# Side-chain replacements in a minibinder against a Lactobacillus lactoylglutathione lyase family protein

Target sequence: MTIIALDHFVITVTDLNKSKNFYHEILGLPIVDEQNGFVSLQCGDQLIRLRKKTNGVNAIVAKQLETGVFDFCLQTDQPIKNVIAKYKSNNQEIISGPVEKHGAHGKMTSVYTRDPDGNLVEVCSYE

Starting 64-residue minibinder: DEAERIAAYARRVLRENGIKAELELYEHKGRAFVKIRLKSGKVYDSPAEAPQVRQMLKWIIRNQ

Here is the predicted structure of the unmutated complex.
């Protein structure tokens, strides 16, 4: 058995509209599926799924559905200055960066912000 | 206008791949978006920017 790629992951959100504004409108991820309480965003060859927090007894969810527990990096093909400008024009707080780091493809420049649920979202540029 | 060129490109790609769909170019808070509704009722929505629309179209084609 061999895992060959990340396929998707799920972000549990408290307000789907606020999260759609962040990931779809600000970050520019296309919506490729939208249903009651559920939005699938395209990110390269992967999906990021937004799922509204549920109070059900469904055991097929993360064990802890707390806000602000995610920390991940998304890659842009834009210069990091364009990300900074987009965040500023949308009153999106930059909590750290620009800073030089190493990612999956080597040396990169990153900026950090928080999504509506307090998750740490890094955006990186390799050029 | 850039958004109109991107919408025209998307319509052409959908047509060339035999994908029956309605495409709407609209503005929301001063930003342009492309919404695509397939005959099946499935809906896709992207900022009207070349990289994002191109990527979304590849996804639509791949998932037919």

All structures and effects on binding described here were computed rather than measured.

## H28F

Replacing H28, on the binder's first strand, with phenylalanine left the mutant level with the starting design in the prediction. The histidine had hydrogen-bonded to target E25, and the phenyl ring rested against that glutamate instead. Elsewhere, binder Q52 settled onto target P30, while binder R62 lost its salt bridge to target D45. The gains in packing may have offset the polar losses, and the starting design remained the parent.

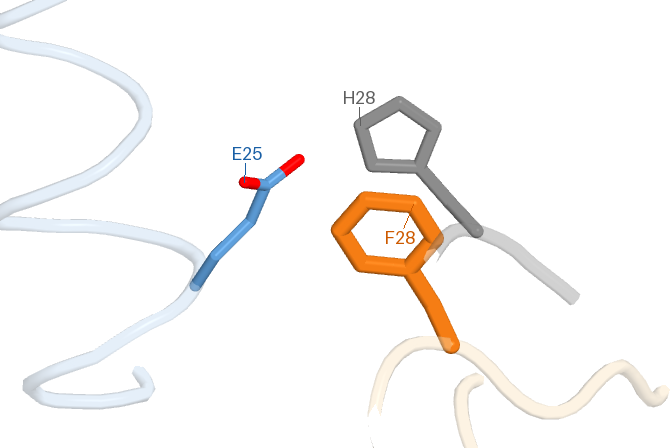
H28F beside target E25, with the old side chain in gray, the new one in orange and the target in blue. Each close-up shows one of several predicted models, with close polar atoms joined by dashes; the text follows the consensus of the predictions, so the two can differ.

## M56H

The M56H mutant, altered in the binder's second helix, came out far behind. M56 had lain against target P30, but with histidine there the binder could not be placed reliably, so there were no new contacts to interpret. A flexible, nonpolar methionine probably suited the proline ring much better than a rigid, polar imidazole could.

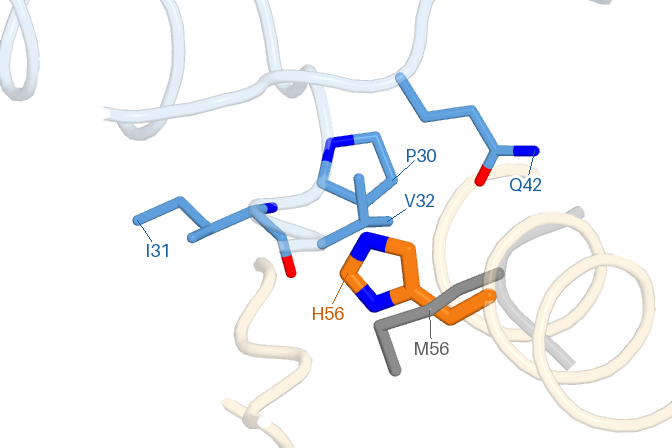
M56H, laid onto the parent's pose, with target P30, I31, V32 and Q42.

## R31Q

R31Q, on the second strand, came out ahead in the prediction. The arginine had donated a hydrogen bond to the backbone of target E25, but it also held a positive charge near target K86. Glutamine only grazed both residues, so relief of that repulsion was a plausible source of the gain. Binder D45 also acquired a hydrogen bond to target H24 and binder Q52 met target P30, although the R62 salt bridge was lost. This mutant became the parent.

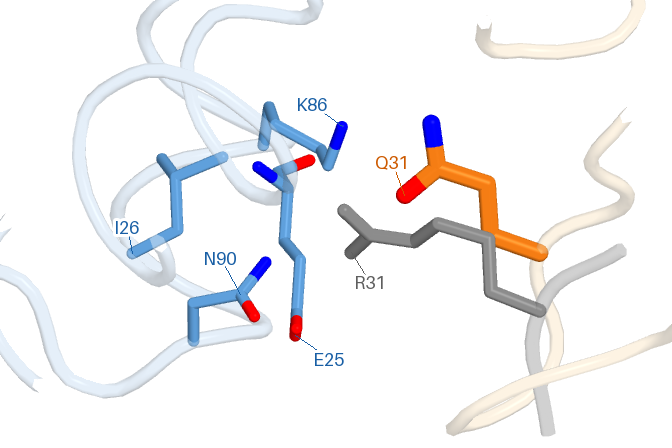
R31Q with target E25, I26, K86 and N90.

## Q52N

Shortening Q52 in the second helix to asparagine put the mutant ahead of the parent. Where glutamine had leaned on target P30, asparagine hydrogen-bonded to the backbone of target G28. Binder Q31 now reached the backbone of target E25, and binder R62 again paired with target D45. One methylene fewer seemed to put the amide at a good distance from the main chain of the target loop. Q52N was carried forward with R31Q.

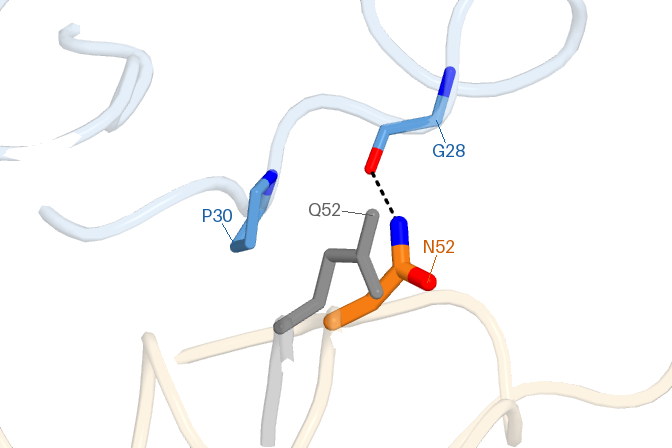
Q52N with target G28 and P30.

## Y44F

With Y44F, on the third strand, the design fell behind. Both rings packed against target V32, and the contacts did not explain the difference. The only chemical change was loss of the hydroxyl, which may have suited a partly solvated position.

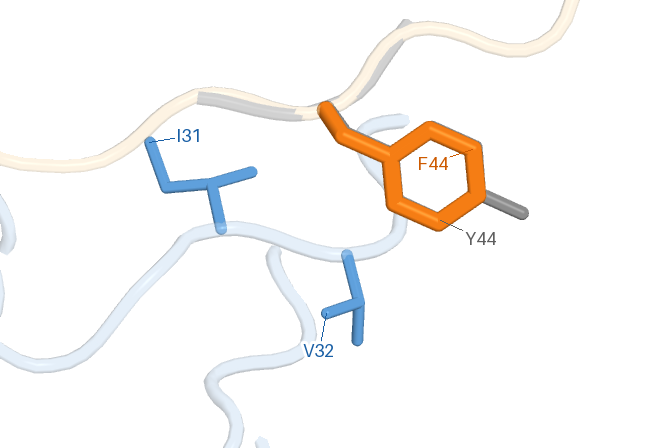
Y44F next to target I31 and V32.

## P47Y

Tyrosine in place of P47, further along that strand, finished far behind the parent. The proline had sat against target G28, whereas the mutant gave no trustworthy model of the complex. Glycine allows a very close approach, and a large aromatic ring may not have fitted there. Losing proline's restraint on the binder backbone could also have contributed.

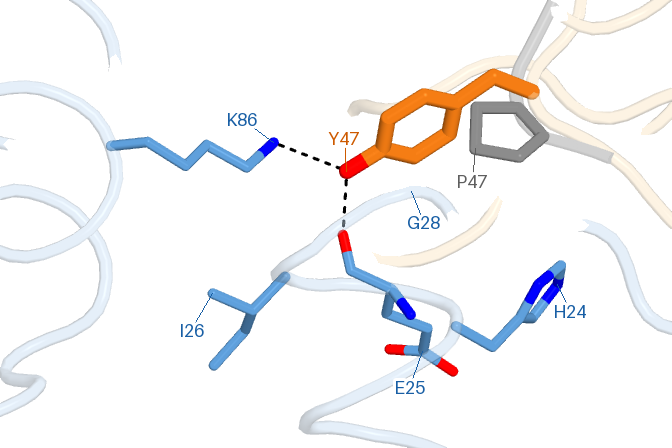
P47Y with target H24, E25, I26, G28 and K86.

## Q31E

The prediction placed Q31E behind the parent. Glutamate formed a salt bridge with target K86, but gave up the hydrogen bond from glutamine to the backbone of target E25. A carboxylate cannot donate to a backbone carbonyl, and it would also bring negative charge near E25. Those costs apparently outweighed the new ion pair.

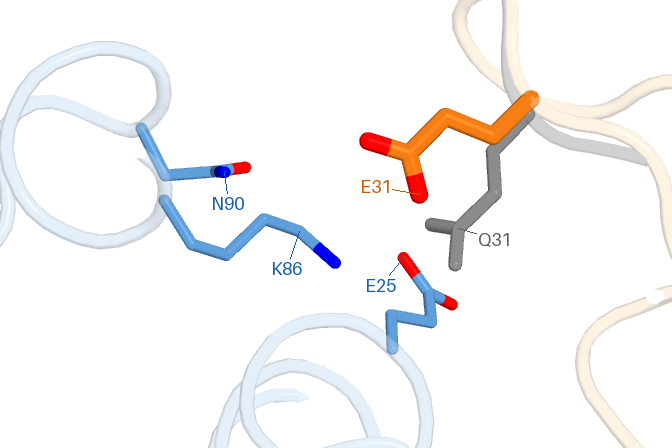
Q31E with target E25, K86 and N90.

## K29M

K29M, in the loop between the first two strands, came out behind. In the parent, the lysine made a salt bridge with target E25, while methionine found no lasting partner. The two side chains are similar in reach, which suggested that the positive charge was the useful feature.

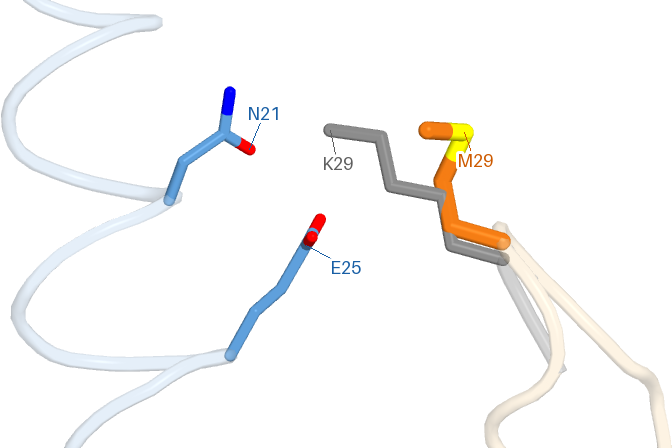
K29M near target N21 and E25.

## F33L

Exchanging F33 on the second strand for leucine left the mutant far behind. The phenyl ring had covered both H24 and E25 on a target helix, and leucine retained only H24. Hydrophobicity alone appeared insufficient, since the smaller, branched side chain did not span the same surface.

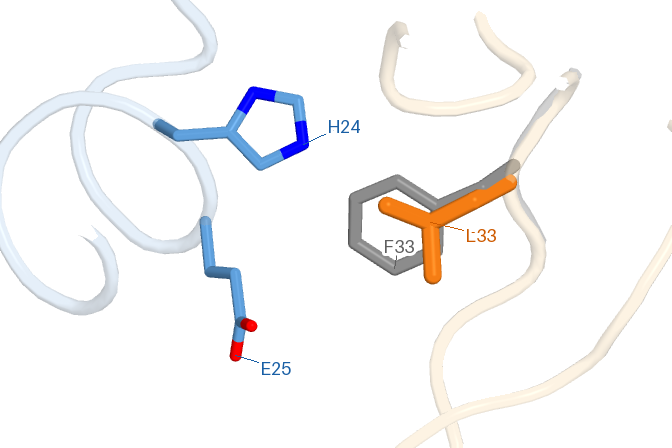
F33L with target H24 and E25.

## N63H

N63H, near the end of the second helix, came out ahead in the prediction. Neither asparagine nor histidine made a persistent contact with the target, so the interface offered no explanation. An effect on the binder's own helix was possible but unproven. The replacement joined R31Q and Q52N in the parent.

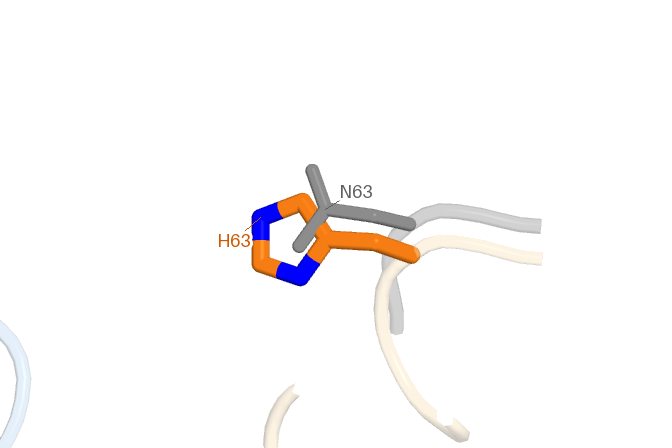
N63H, with no target residue near enough to be drawn.

## S46A

The third-strand replacement S46A ran about even with the parent. Alanine touched target P30 as serine had, although a backbone hydrogen bond that the parent made between binder M56 and target Q42 disappeared. The serine hydroxyl seemed to matter little, but with no gain from removing it, S46 stayed.

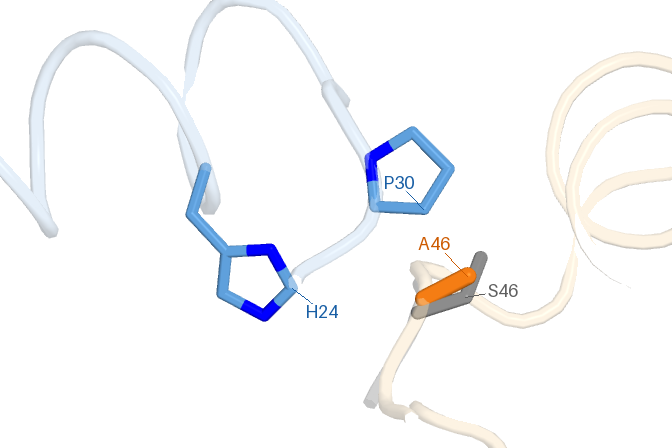
S46A with target H24 and P30.

## K39P

Proline at binder K39 made no appreciable difference to the prediction. This loop position had no sustained contact with the target in either form. The loop apparently tolerated both a stiffer backbone and the loss of a charge, and the parent was kept.

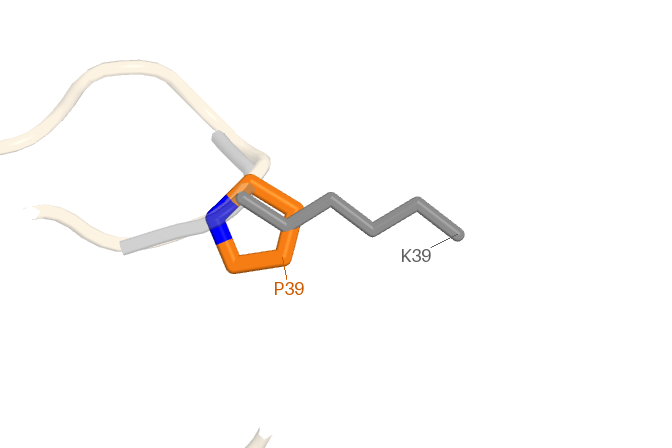
K39P, with no target residue within drawing distance.

## N52L

N52L came out behind the parent. Leucine lay against target P30, much as the original glutamine had, and could not make the asparagine's hydrogen bond to the backbone of target G28. Binder H28 gained packing on target E25, but the Q31 hydrogen bond and the R62 salt bridge, which had both appeared with N52, were lost. Together, the three residues tried here suggested that bonding to the loop backbone was worth more than covering the proline.

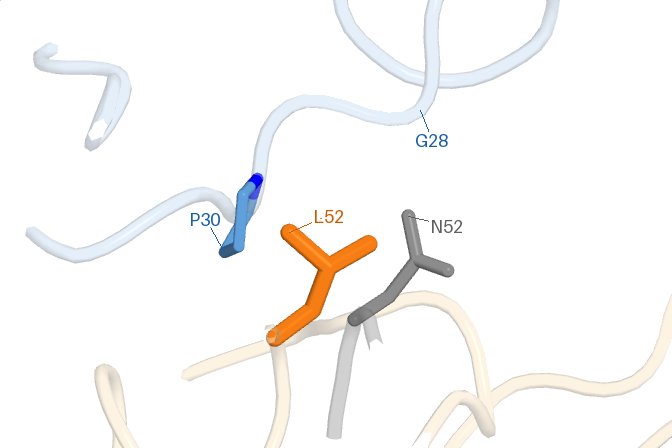
N52L with target G28 and P30.

## Y44Q

Glutamine at binder Y44 dropped the mutant far behind. It still touched target V32 and even added a hydrogen bond to that residue's backbone. However, the binder's second helix lost three interactions: M56 with target P30, W59 with target Q42, and R62 with target D45. The aromatic ring may have helped to seat that helix, which would fit the milder penalty for phenylalanine.

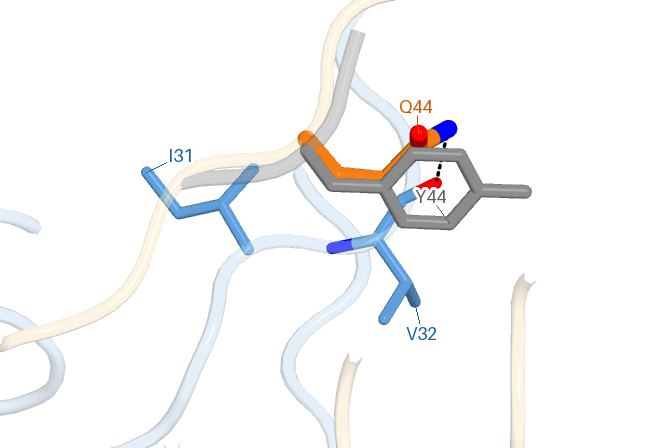
Y44Q next to target I31 and V32.

## F33N

The F33N mutant trailed the parent by a wide margin. Asparagine merely brushed target H24, where phenylalanine had packed across both H24 and E25. As with leucine, the likely cause was loss of a broad, flat face against the target helix.

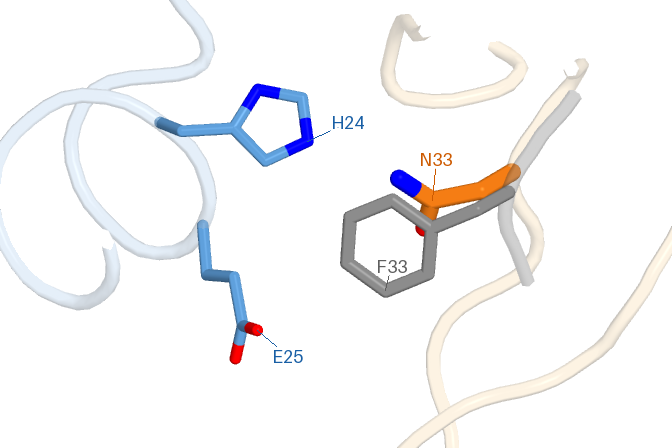
F33N with target H24 and E25.

## D45Y

Replacing the binder's own D45, on the third strand, with tyrosine put the design behind. The main-chain hydrogen bond to target I31 survived, the new ring packed against I31, and binder Q55 gained packing on target Q42. The aspartate's hydrogen bond and packing with target H24 were both gone, however. A short acceptor directed at that histidine seemed more valuable than the added bulk.

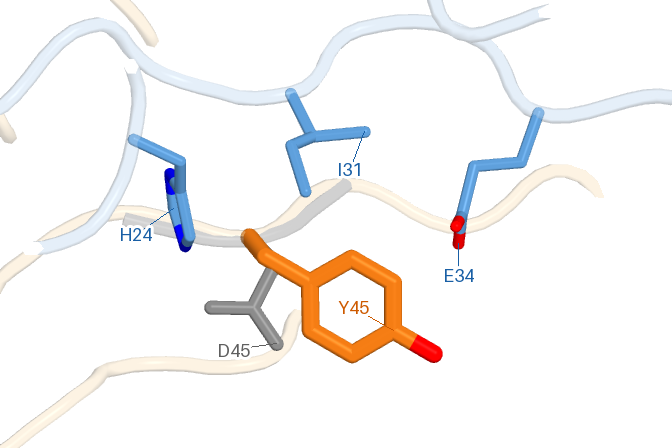
Binder D45Y with target H24, I31 and E34.

## F33W

Enlarging binder F33 to tryptophan gave a mutant that came out far behind. The indole still covered target H24 and E25, but two neighbouring hydrogen bonds were lost, from binder Q31 to the E25 backbone and from binder D45 to H24. The larger ring probably crowded those partners apart. With smaller residues also faring badly, the site appeared closely matched to phenylalanine.

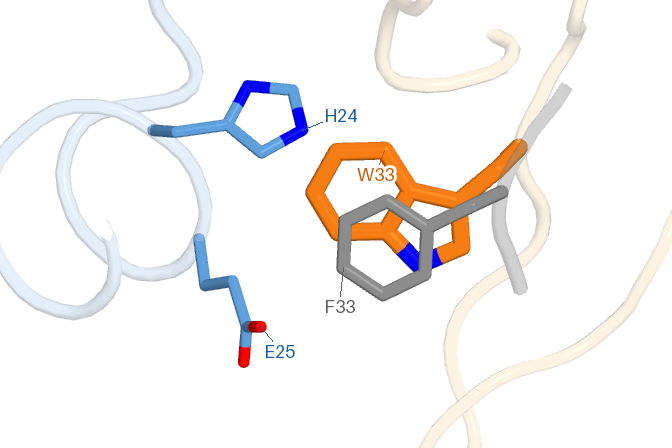
F33W with target H24 and E25.

## W59Y

W59Y, in the second helix, ended up behind in the prediction. Tyrosine contacted the same target residues as tryptophan, V32, Q42 and L47, so no lost partner accounted for the result. The broader indole may simply have covered this largely nonpolar patch more completely.

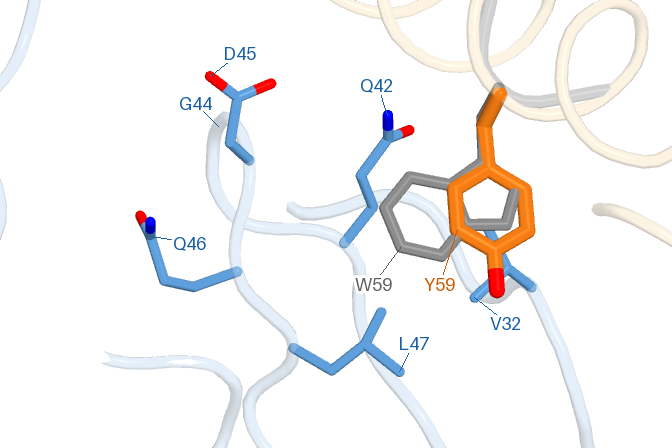
W59Y with target V32, Q42, G44, D45, Q46 and L47.

## Q31R

Restoring the original arginine with Q31R set the design behind the parent. The glutamine's hydrogen bond to the backbone of target E25 gave way to glancing contacts with target E25, I26 and N90. Binder H28 lost its hydrogen bond to E25, and binder M56 its backbone bond to target Q42, while binder Q55 and W59 gained packing on target Q42 and D45, respectively. The outcome agreed with the earlier R31Q result. No close approach to target K86 appeared this time, so a poor fit of the longer side chain may have mattered as well as its charge.

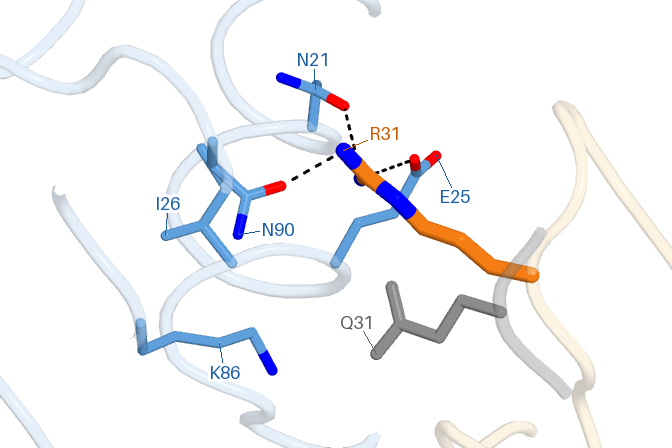
Q31R with target N21, E25, I26, K86 and N90.

## The design carrying R31Q, Q52N and N63H

The best design combined these three replacements. It came out far ahead of the starting design in the prediction, and its interface was modelled with confidence.

Final sequence: DEAERIAAYARRVLRENGIKAELELYEHKGQAFVKIRLKSGKVYDSPAEAPNVRQMLKWIIRHQ

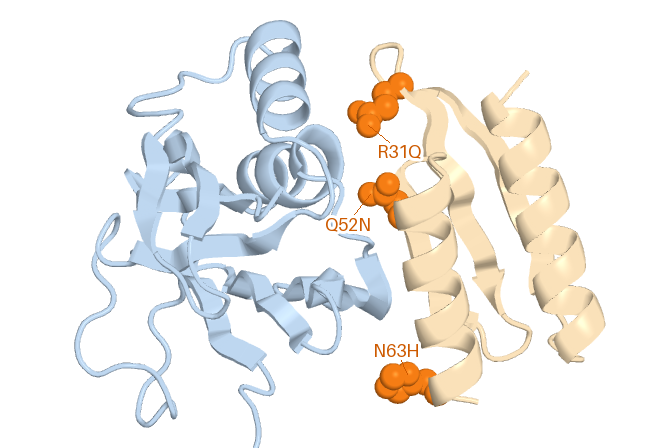
The whole final complex, with the target in pale blue, the binder in pale orange and the side chains changed by R31Q, Q52N and N63H as orange spheres.

## What the predictions favored against this target

At the target helix bearing H24 and E25, the predictions favored phenylalanine at binder position 33, with leucine, asparagine and tryptophan all far behind. Around that ring they preferred polar partners: aspartate at 45 for target H24, lysine at 29 for the E25 carboxylate, and neutral glutamine at 31 for the E25 backbone. At the target loop, they favored a short hydrogen-bonding asparagine at 52 and a compact proline at 47 against G28, with a nonpolar methionine at 56 against P30.

On the target's strands, the modelled interface rested on a main-chain hydrogen bond from binder residue 45 to I31, tyrosine at 44 against V32, and tryptophan at 59 across V32, Q42 and L47. Histidine at binder position 63 was favored without an evident contact, and positions 28, 39 and 46 each tolerated the one replacement tried.

The changes to avoid, by these predictions, were resizing the ring at binder position 33, removing it at 44, adding bulk at 47 and putting a polar ring at 56. Smaller penalties followed either charge at 31, trimming the aromatics at 44 or 59, or trading the polar contacts at 29, 45 or 52 for more hydrophobic side chains. A new salt bridge or hydrogen bond did not improve predicted binding at 31 or 44, where it came at the expense of contacts already in place.